Biochemist: What is the target, and where is the site?

Structural biologist: It is the putative mitochondrial redox protein fmp46 from Schizosaccharomyces, or possibly one domain of it. The site spans helices and loops near both ends of the chain. Every structure and outcome here is computed, and none is measured.

Biochemist: The target sequence is: MFGLTTKRILTLFTKKRQTLVEQKLTEYMIAGEKTDNQMLHFKLQVETATPTLDQLNIMLSNIGKDKSDLLVAGATSIEDALTKYQHDNQLFRRPCLVDWDKGKVSPYSILLQTRDFSKLL

Our starting nanobody, numbered sequentially along the chain, is: EVQLVESGGGVVQPGGSLRLSCVASRITVSRYPMAWYRQTPGNQRDWLATIYIDGGTDYADSVKGRFTVSRDNAKNTVYLQMNSLRPEDTALYYCRDELYDYWGQGTLVTVSS

Co-folded model of the target and the binder:
């Protein structure tokens, strides 16, 4: 049963100058966007800018307070993550995949866990 | 501050072997994908091998079957075992943290007859 009027939105936050692993991940996600499978029907936004504060707050809330370090390096809490990020937005850890409709945040440690990306979709 | 220190480079004859080491400080090598690159003068750094967080590995076609990446988590060290070396393998070899884009200073490998 569809809960959406359009394709669900996935954002892949990645670096402008990608490593090979990031390129392979990006290529895999692009290929998934083009599939004609209703269960995998999504629009991919590949974003090289760091998230807005509103985006980051949503991401921190969804990943959980005990996992803030996975989004912002060295963070010990959501508040600490936001403070550190405002001081230095390069502390944001990439790659990071966000499904905004489901509130699912997949940090670098999940995305780069293995060379086999098939489990991410 | 994060530091990656490569060692083990040297001069070797074609067909020879070397093992490179990359000792990390201030990061834990098992928490990030770690990679080896090489660079010849006037060229960009070329990717060679990656070891993923789960220990799985991947290689560039030019070195597949000859090079092996591994790590020792207790020593916080990543290795590159290079076998069947060729003159075209002559380069400065770097290890890299694939998350934060930290690089070592490099270790020179010269393969000459």
């Amino acid at each position: 049963m569809f809960g959406l009027t359009t394709k669900r939105i996935l954002t892949l936050f990645t670096k402008k100058r990608q490593t090979l692993v990031e390129q392979k991940l990006t290529e895999y996600m692009i290929a998934g966007e083009k599939t004609d499978n209703q269960m995998l029907h999504f629009k991919l936004q590949v974003e090289t800018a760091t998230p807005t504060l509103d985006q980051l707050n949503i991401m921190l809330s969804n990943i959980g307070k005990d996992k803030s370090d996975l989004l912002v390096a060295g963070a010990t809490s959501i508040e600490d993550a936001l403070t550190k990020y405002q001081h230095d937005n390069q502390l944001f850890r990439r790659p990071c995949l966000v499904d905004w409709d489901k509130g699912k945040v997949s940090p670098y440690s999940i995305l780069l866990q293995t060379r086999d990306f098939s489990k991410l979709l | 501050e994060v530091q990656l220190v490569e060692s083990g480079g040297g001069v070797v004859q074609p067909g020879g072997s070397l093992r490179l080491s990359c000792v990390a400080s201030r990061i834990t090598v098992s928490r990030y994908p770690m990679a080896w690159y090489r660079q010849t003068p006037g060229n960009q750094r070329d990717w060679l091998a990656t070891i993923y967080i789960d220990g799985g590995t991947d290689y560039a076609d030019s070195v597949k079957g000859r090079f092996t990446v591994s790590r020792d988590n207790a020593k916080n060290t990543v290795y590159l075992q290079m076998n069947s070396l060729r003159p075209e393998d002559t380069a400065l070899y770097y290890c890299r943290d694939e998350l934060y884009d930290y690089w070592g200073q490099g270790t020179l490998v010269t393969v000459s007859s």

Each design mutates the reference, the best binder so far. Is it improved by p.Leu99Asn in CDR3?

Structural biologist: It appears not; predicted binding worsens sharply. Leu99 packs against target Tyr108, whereas the Asn design has no reliable binding pose. A polar amide probably suits that aromatic neighbor poorly.

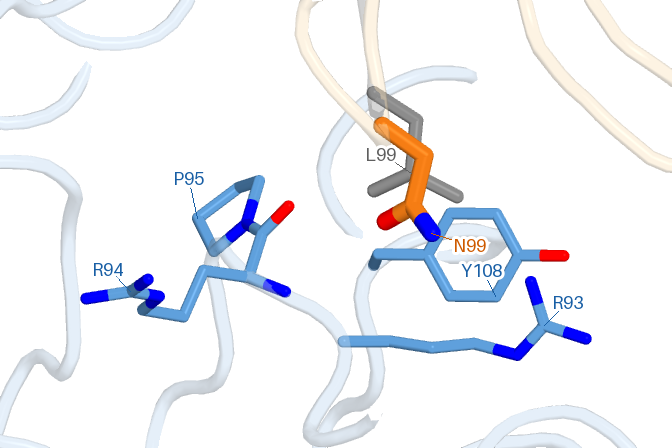
p.Leu99Asn near target Pro95 and Tyr108, with the old side chain gray, the new one orange and target residues blue. Only one of the repeated predictions is pictured each time, with dashes for its possible hydrogen bonds; the text goes by what most predictions agree on, which may be fewer bonds.

Biochemist: Which binds more tightly, the reference or p.Ile53Pro in CDR2?

Structural biologist: The mutant, by a wide predicted margin, so it becomes the reference. Pro keeps Ile's contacts with target Leu112 and Gln113 but loses Ser109. Binder Tyr52 now reaches Gln113, Leu99 reaches Leu112, and Glu98 hydrogen-bonds to the target's Val21 backbone. Proline may stiffen the loop in a shape that seats the whole binder better.

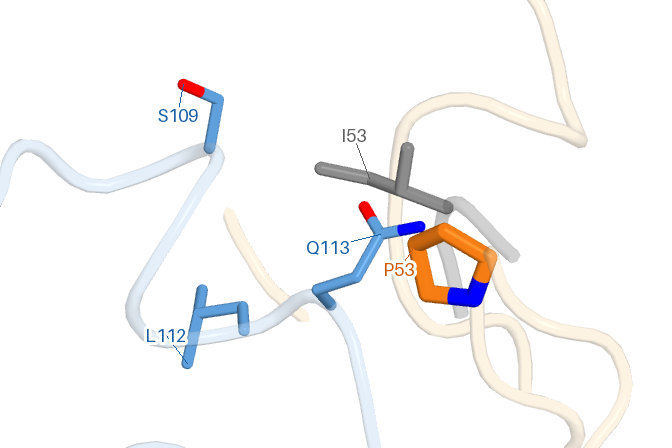
p.Ile53Pro beside target Ser109, Leu112 and Gln113.

Biochemist: Should p.Pro33Ser in CDR1 enhance or reduce affinity?

Structural biologist: It is expected to reduce it greatly. Pro33 rests against target Val21 and Leu112; with Ser, no dependable pose emerges. The ring's nonpolar shape and rigidity may both matter.

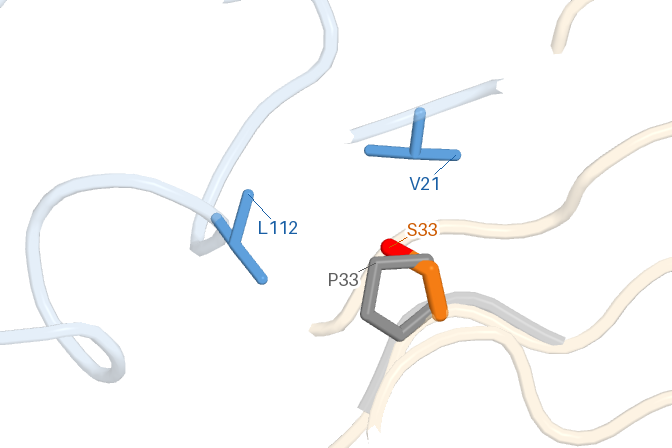
p.Pro33Ser laid onto the earlier pose, near target Val21 and Leu112.

Biochemist: Does p.Gly56Asn in CDR2 favor binding?

Structural biologist: It strongly disfavors it in the prediction. Gly56 only grazes target Arg115, yet the Asn design cannot be placed with confidence. Perhaps the amide is too bulky there.

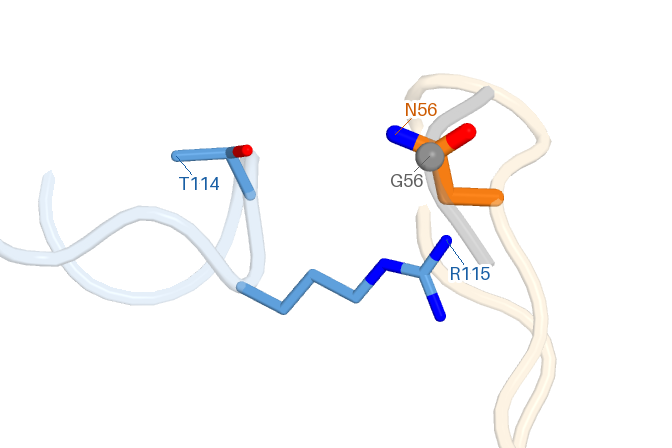
p.Gly56Asn near target Thr114 and Arg115.

Biochemist: If I order p.Leu99Val, should I expect better or worse binding?

Structural biologist: Worse; predicted binding drops. Val keeps the backbone hydrogen bond to target Lys15 but loses Leu's packing against Tyr108 and Leu112, probably through shorter reach. Binder Glu98 also loses its bond to the Val21 backbone.

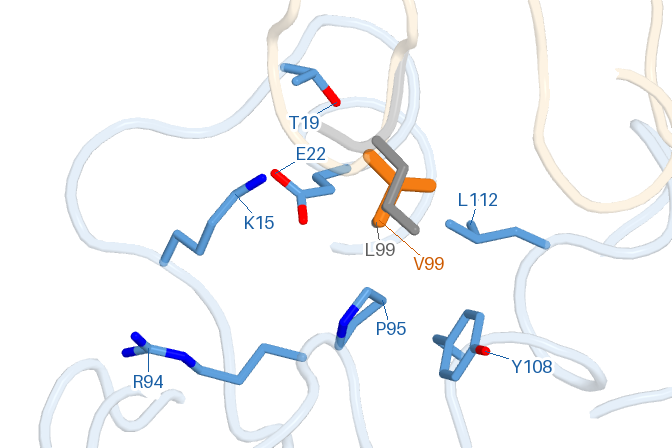
p.Leu99Val among target Lys15, Tyr108 and Leu112.

Biochemist: Is the binder improved by p.Asp101Glu in CDR3?

Structural biologist: It appears not; modelled binding is far weaker. Both acids touch target Thr19, and Glu adds a salt bridge to Lys15, but it also approaches the like-charged Glu22. Binder Arg96 and Glu98 stop packing against Thr19, and Glu98 loses its bond to the Leu20 backbone. These costs seem to outweigh the new charge pair.

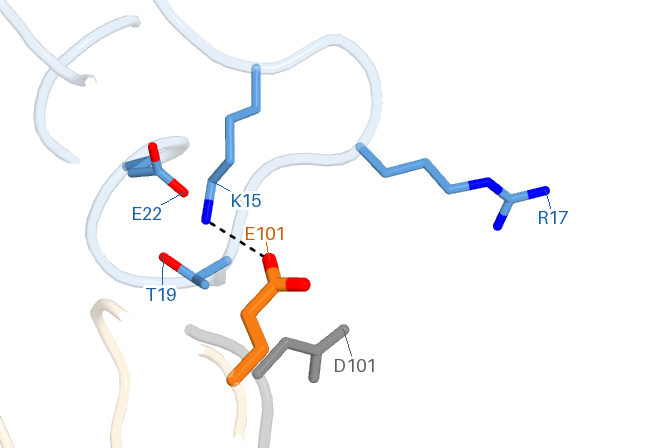
p.Asp101Glu near target Lys15, Thr19 and Glu22.

Biochemist: Compare p.Arg96Ser, also in CDR3, with the reference. Which binds more tightly?

Structural biologist: The reference, by far, in the prediction. Arg96 lies against target Thr19, while the Ser design lacks a convincing pose. Arginine's long, flexible arm may provide a fit that Ser cannot.

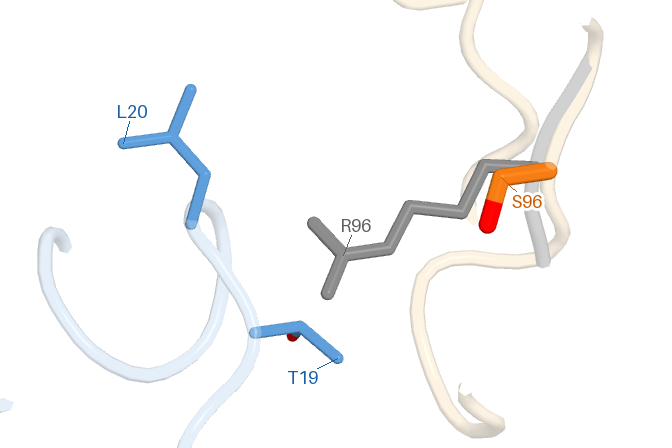
p.Arg96Ser laid onto the earlier pose, near target Thr19 and Leu20.

Biochemist: Is p.Thr57Gln in CDR2 affinity-enhancing or affinity-reducing?

Structural biologist: It is expected to be neither. Thr and Gln both hydrogen-bond to target Arg115 through their backbone, which may explain why the side chain matters little. The reference stays.

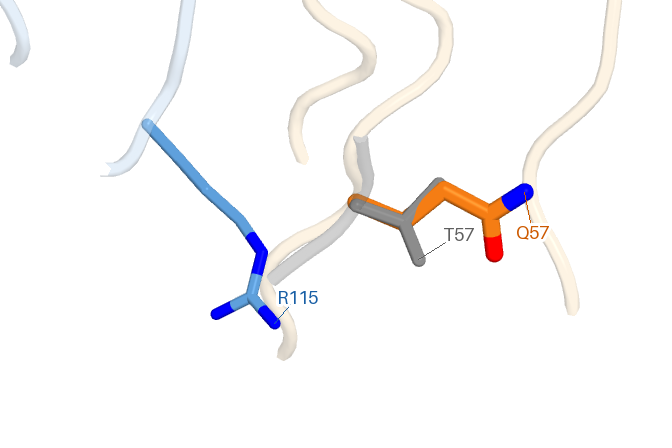
p.Thr57Gln beside target Arg115.

Biochemist: How does p.Asp54Ser in CDR2 affect binding?

Structural biologist: It is predicted to disfavor it heavily. Asp54 nestles against target Gln113 and Thr114, bonding backbone to backbone with the former and hydrogen-bonding to the latter. Ser yields no trustworthy pose, suggesting that a short hydroxyl cannot replace the carboxylate.

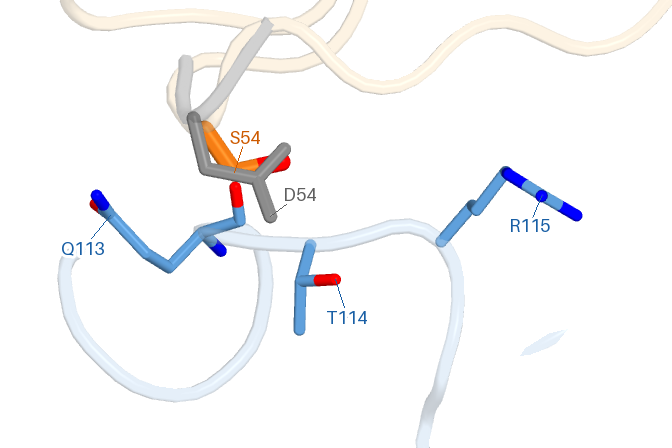
p.Asp54Ser laid onto the earlier pose, near target Gln113 and Thr114.

Biochemist: Would p.Tyr52Phe, in the same loop, be a better or worse binder to order?

Structural biologist: Worse, according to the prediction. Phe retains Tyr's packing against target Val21, Thr114 and Arg115 but loses Gln113, and binder Glu98 loses its Val21 backbone bond. The hydroxyl may help position the ring, though no hydrogen bond from it to the target is apparent.

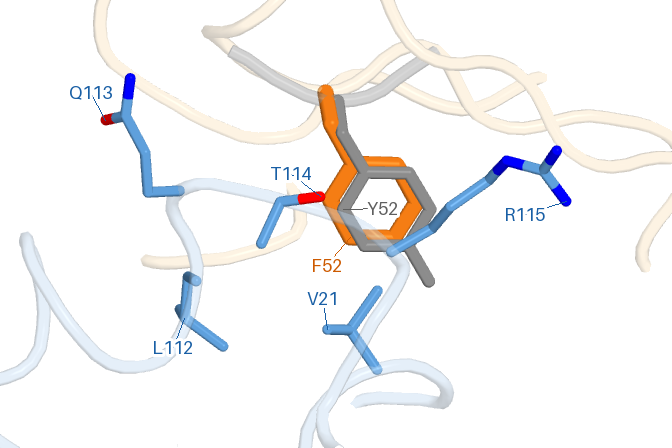
p.Tyr52Phe among target Val21, Gln113, Thr114 and Arg115.

Biochemist: Does p.Pro33Leu improve the binder?

Structural biologist: It appears not; predicted binding falls steeply. Pro's fit against target Val21 and Leu112 gives way to an uncertain pose. Since both Ser and Leu fare badly, hydrophobicity alone seems insufficient, and proline's compact ring probably matters.

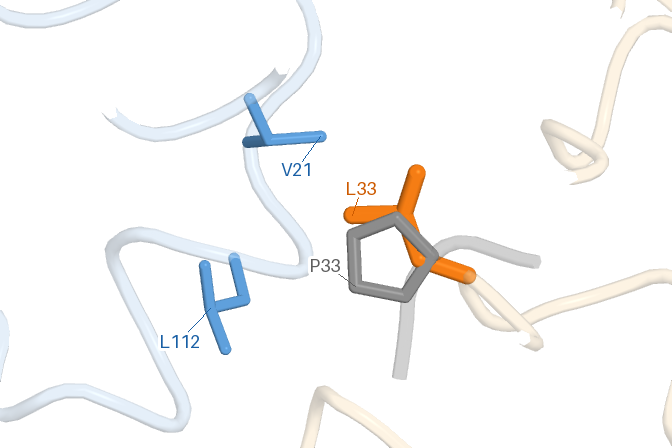
p.Pro33Leu near target Val21 and Leu112.

Biochemist: Which holds the target more tightly, p.Leu99Ile or the reference?

Structural biologist: The reference is predicted to. Ile preserves the contacts with target Lys15 and Leu112 but misses Tyr108, and binder Glu98 again loses its Val21 backbone bond. Like Val, Ile branches close to the backbone, so leucine's shape seems important for reaching Tyr108.

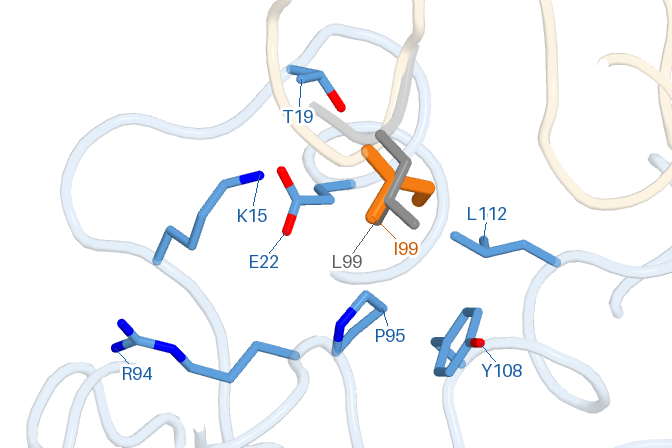
p.Leu99Ile among target Lys15, Tyr108 and Leu112.

Biochemist: Should p.Arg96Tyr raise or lower affinity?

Structural biologist: It is expected to lower it greatly. Arg's contact with target Thr19 is replaced by no clear pose. With Ser also poor, size alone seems insufficient; charge or flexibility may count, but the contacts don't say which.

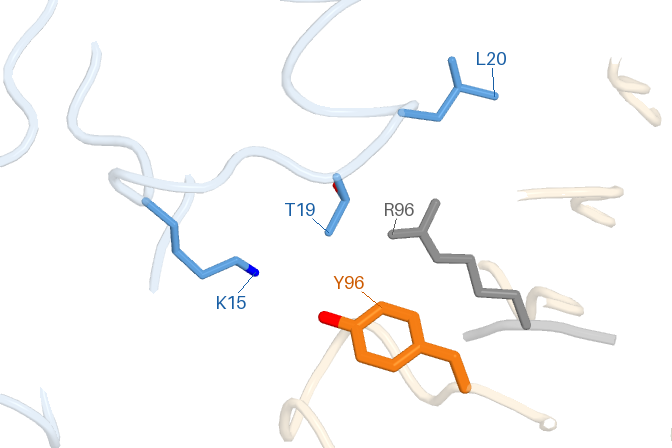
p.Arg96Tyr near target Lys15, Thr19 and Leu20.

Biochemist: Does p.Thr57Val favor or disfavor binding?

Structural biologist: It does neither in the prediction, so the reference stays. Val loses the backbone bond to target Arg115 and merely brushes it, while binder Asp58 gains contact there, perhaps compensating. The binder's Glu98 bond to Val21 and Leu99 contact with Leu112 also go, so neither loss necessarily signals a weaker design.

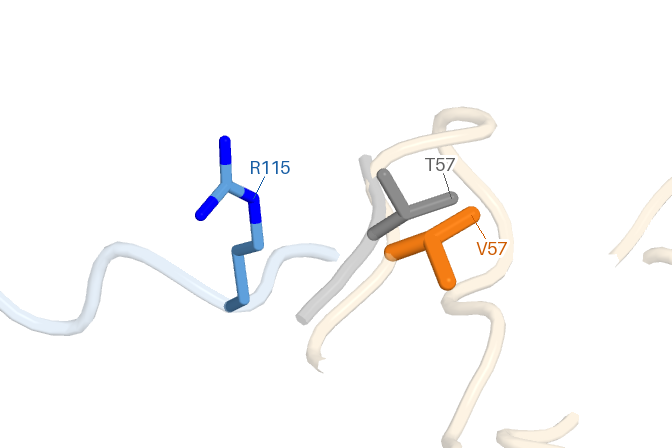
p.Thr57Val beside target Arg115.

Biochemist: I'm considering ordering p.Glu98Met in CDR3. Better or worse?

Structural biologist: Much worse, as modelled. Glu98 packs against target Thr19 and Val21, bonds to Thr19 through its backbone, and hydrogen-bonds to the Leu20 and Val21 backbone. Met gives no credible pose. It has similar length but lacks the carboxylate that presumably accepts bonds from those backbone amides.

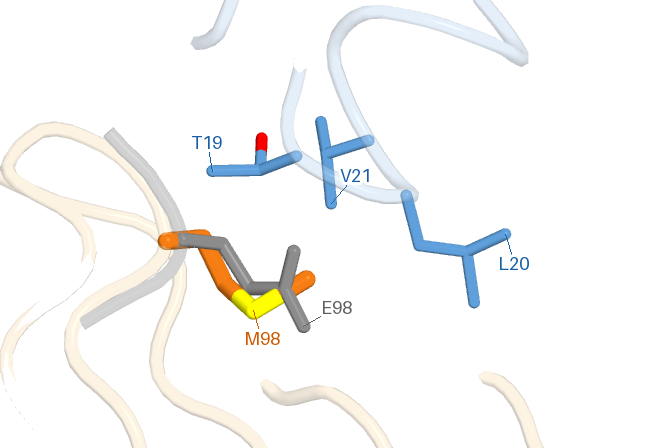
p.Glu98Met laid onto the earlier pose, near target Thr19, Leu20 and Val21.

Biochemist: Is the binder improved by p.Gly56Ser?

Structural biologist: It appears so; predicted binding improves, and this becomes the reference. Where Gly hardly meets target Arg115, Ser packs against it and hydrogen-bonds to its backbone. A small hydroxyl seems to fit where the larger Asn does not.

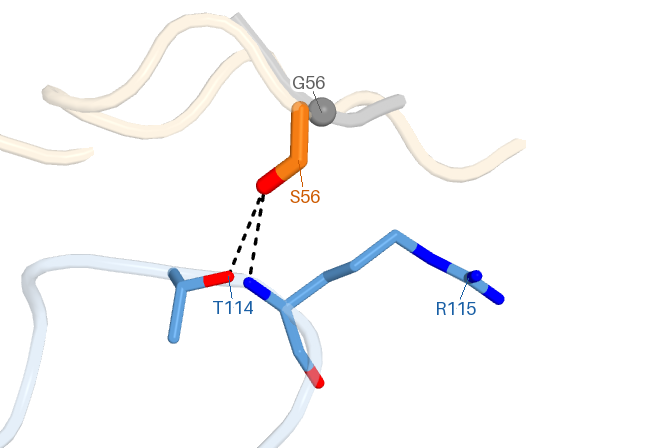
p.Gly56Ser near target Thr114 and Arg115.

Biochemist: Between p.Thr57Glu and the reference, which binds more tightly?

Structural biologist: Neither; they look equivalent in the prediction, and Thr stays. Glu keeps the backbone bond to target Arg115 but forms no salt bridge with it, while binder Asp58 loses its own. An extra acid here brings no evident benefit.

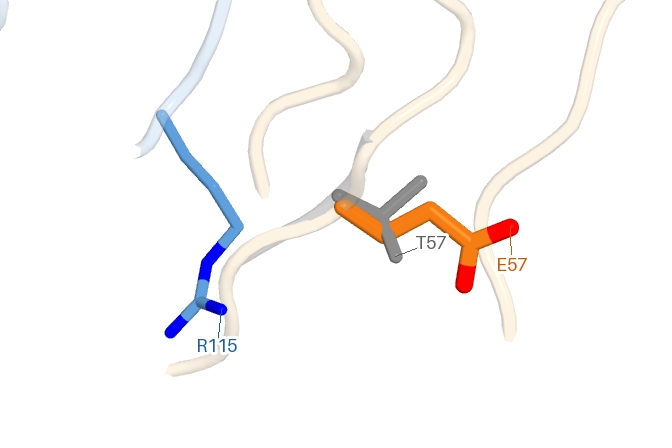
p.Thr57Glu beside target Arg115.

Biochemist: Is p.Glu98Thr likely to enhance or reduce affinity?

Structural biologist: A large reduction is expected. Glu's hydrogen bonds along target Thr19, Leu20 and Val21 give way to an unreliable pose. Thr is polar but short and Met is long but nonpolar, suggesting that both reach and a carboxylate are needed.

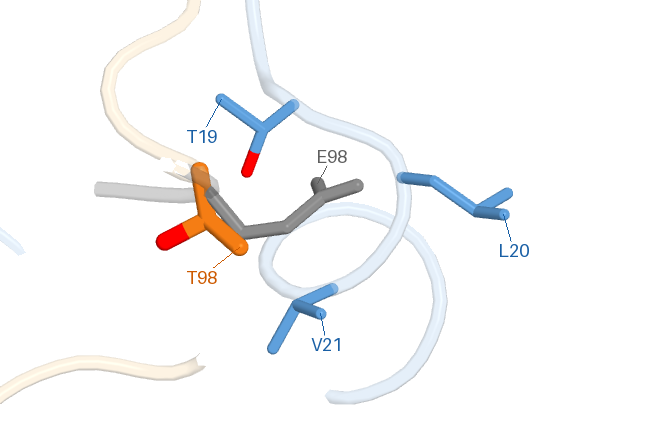
p.Glu98Thr laid onto the earlier pose, near target Thr19, Leu20 and Val21.

Biochemist: Does p.Tyr32Ile in CDR1 favor or disfavor binding?

Structural biologist: It favors predicted binding and becomes the reference. Tyr32 packs against target Tyr108, whereas Ile has no consistent target contact, so the contacts don't explain the gain.

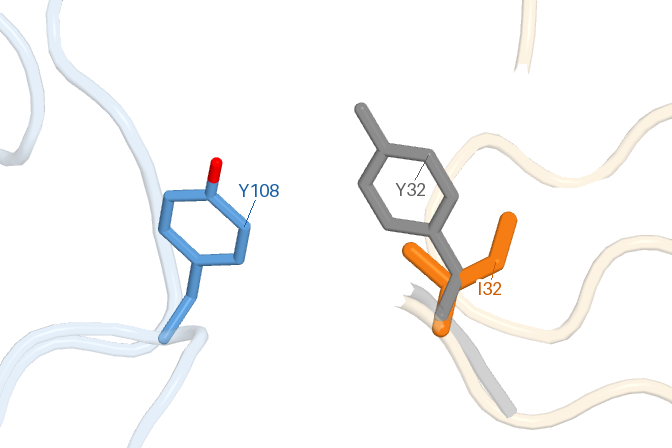
p.Tyr32Ile near target Tyr108.

Biochemist: Which design is best overall?

Structural biologist: The one combining p.Ile53Pro, p.Gly56Ser and p.Tyr32Ile. It has a confidently modelled interface and is predicted to bind far better than the starting nanobody.

Its sequence is: EVQLVESGGGVVQPGGSLRLSCVASRITVSRIPMAWYRQTPGNQRDWLATIYPDGSTDYADSVKGRFTVSRDNAKNTVYLQMNSLRPEDTALYYCRDELYDYWGQGTLVTVSS

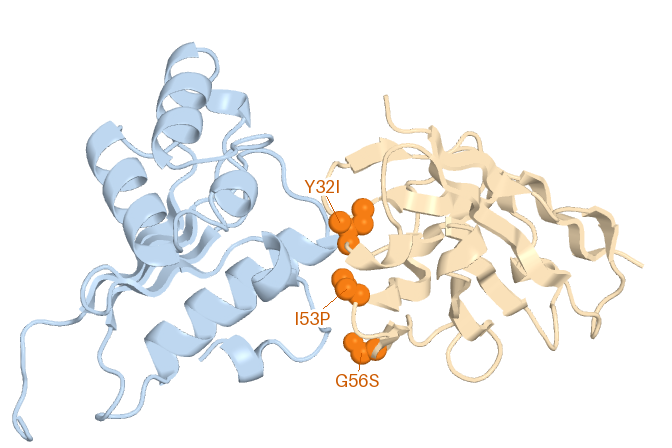
The final complex, with the target pale blue, the binder pale orange and side chains that differ from the start as orange spheres.

Biochemist: So what does this target want from a binder?

Structural biologist: Along target Thr19 to Val21, the predictions favor binder Glu98 for backbone hydrogen bonds, flanked by long Arg96 and short Asp101. They favor nonpolar residues of particular shapes nearby: Pro33 against target Val21 and Leu112, and Leu99 against Tyr108. Along target Leu112 to Arg115, they favor aromatic Tyr52 with its hydroxyl, rigid Pro53, acidic Asp54 and small, hydrogen-bonding Ser56. Binder position 57 is tolerant, and position 32 does better with Ile than Tyr.

Binder Trp47 against target Leu20, Asp58 pairing with Lys24 and Arg115, and Tyr100 bonding to Arg93 also line the interface, but their alternatives are untested. The predictions argue against replacing Pro33 or Arg96, removing the carboxylate at 54 or 98, putting Asn at 56, putting Asn, Val or Ile at 99, or lengthening the acid at 101 toward target Glu22.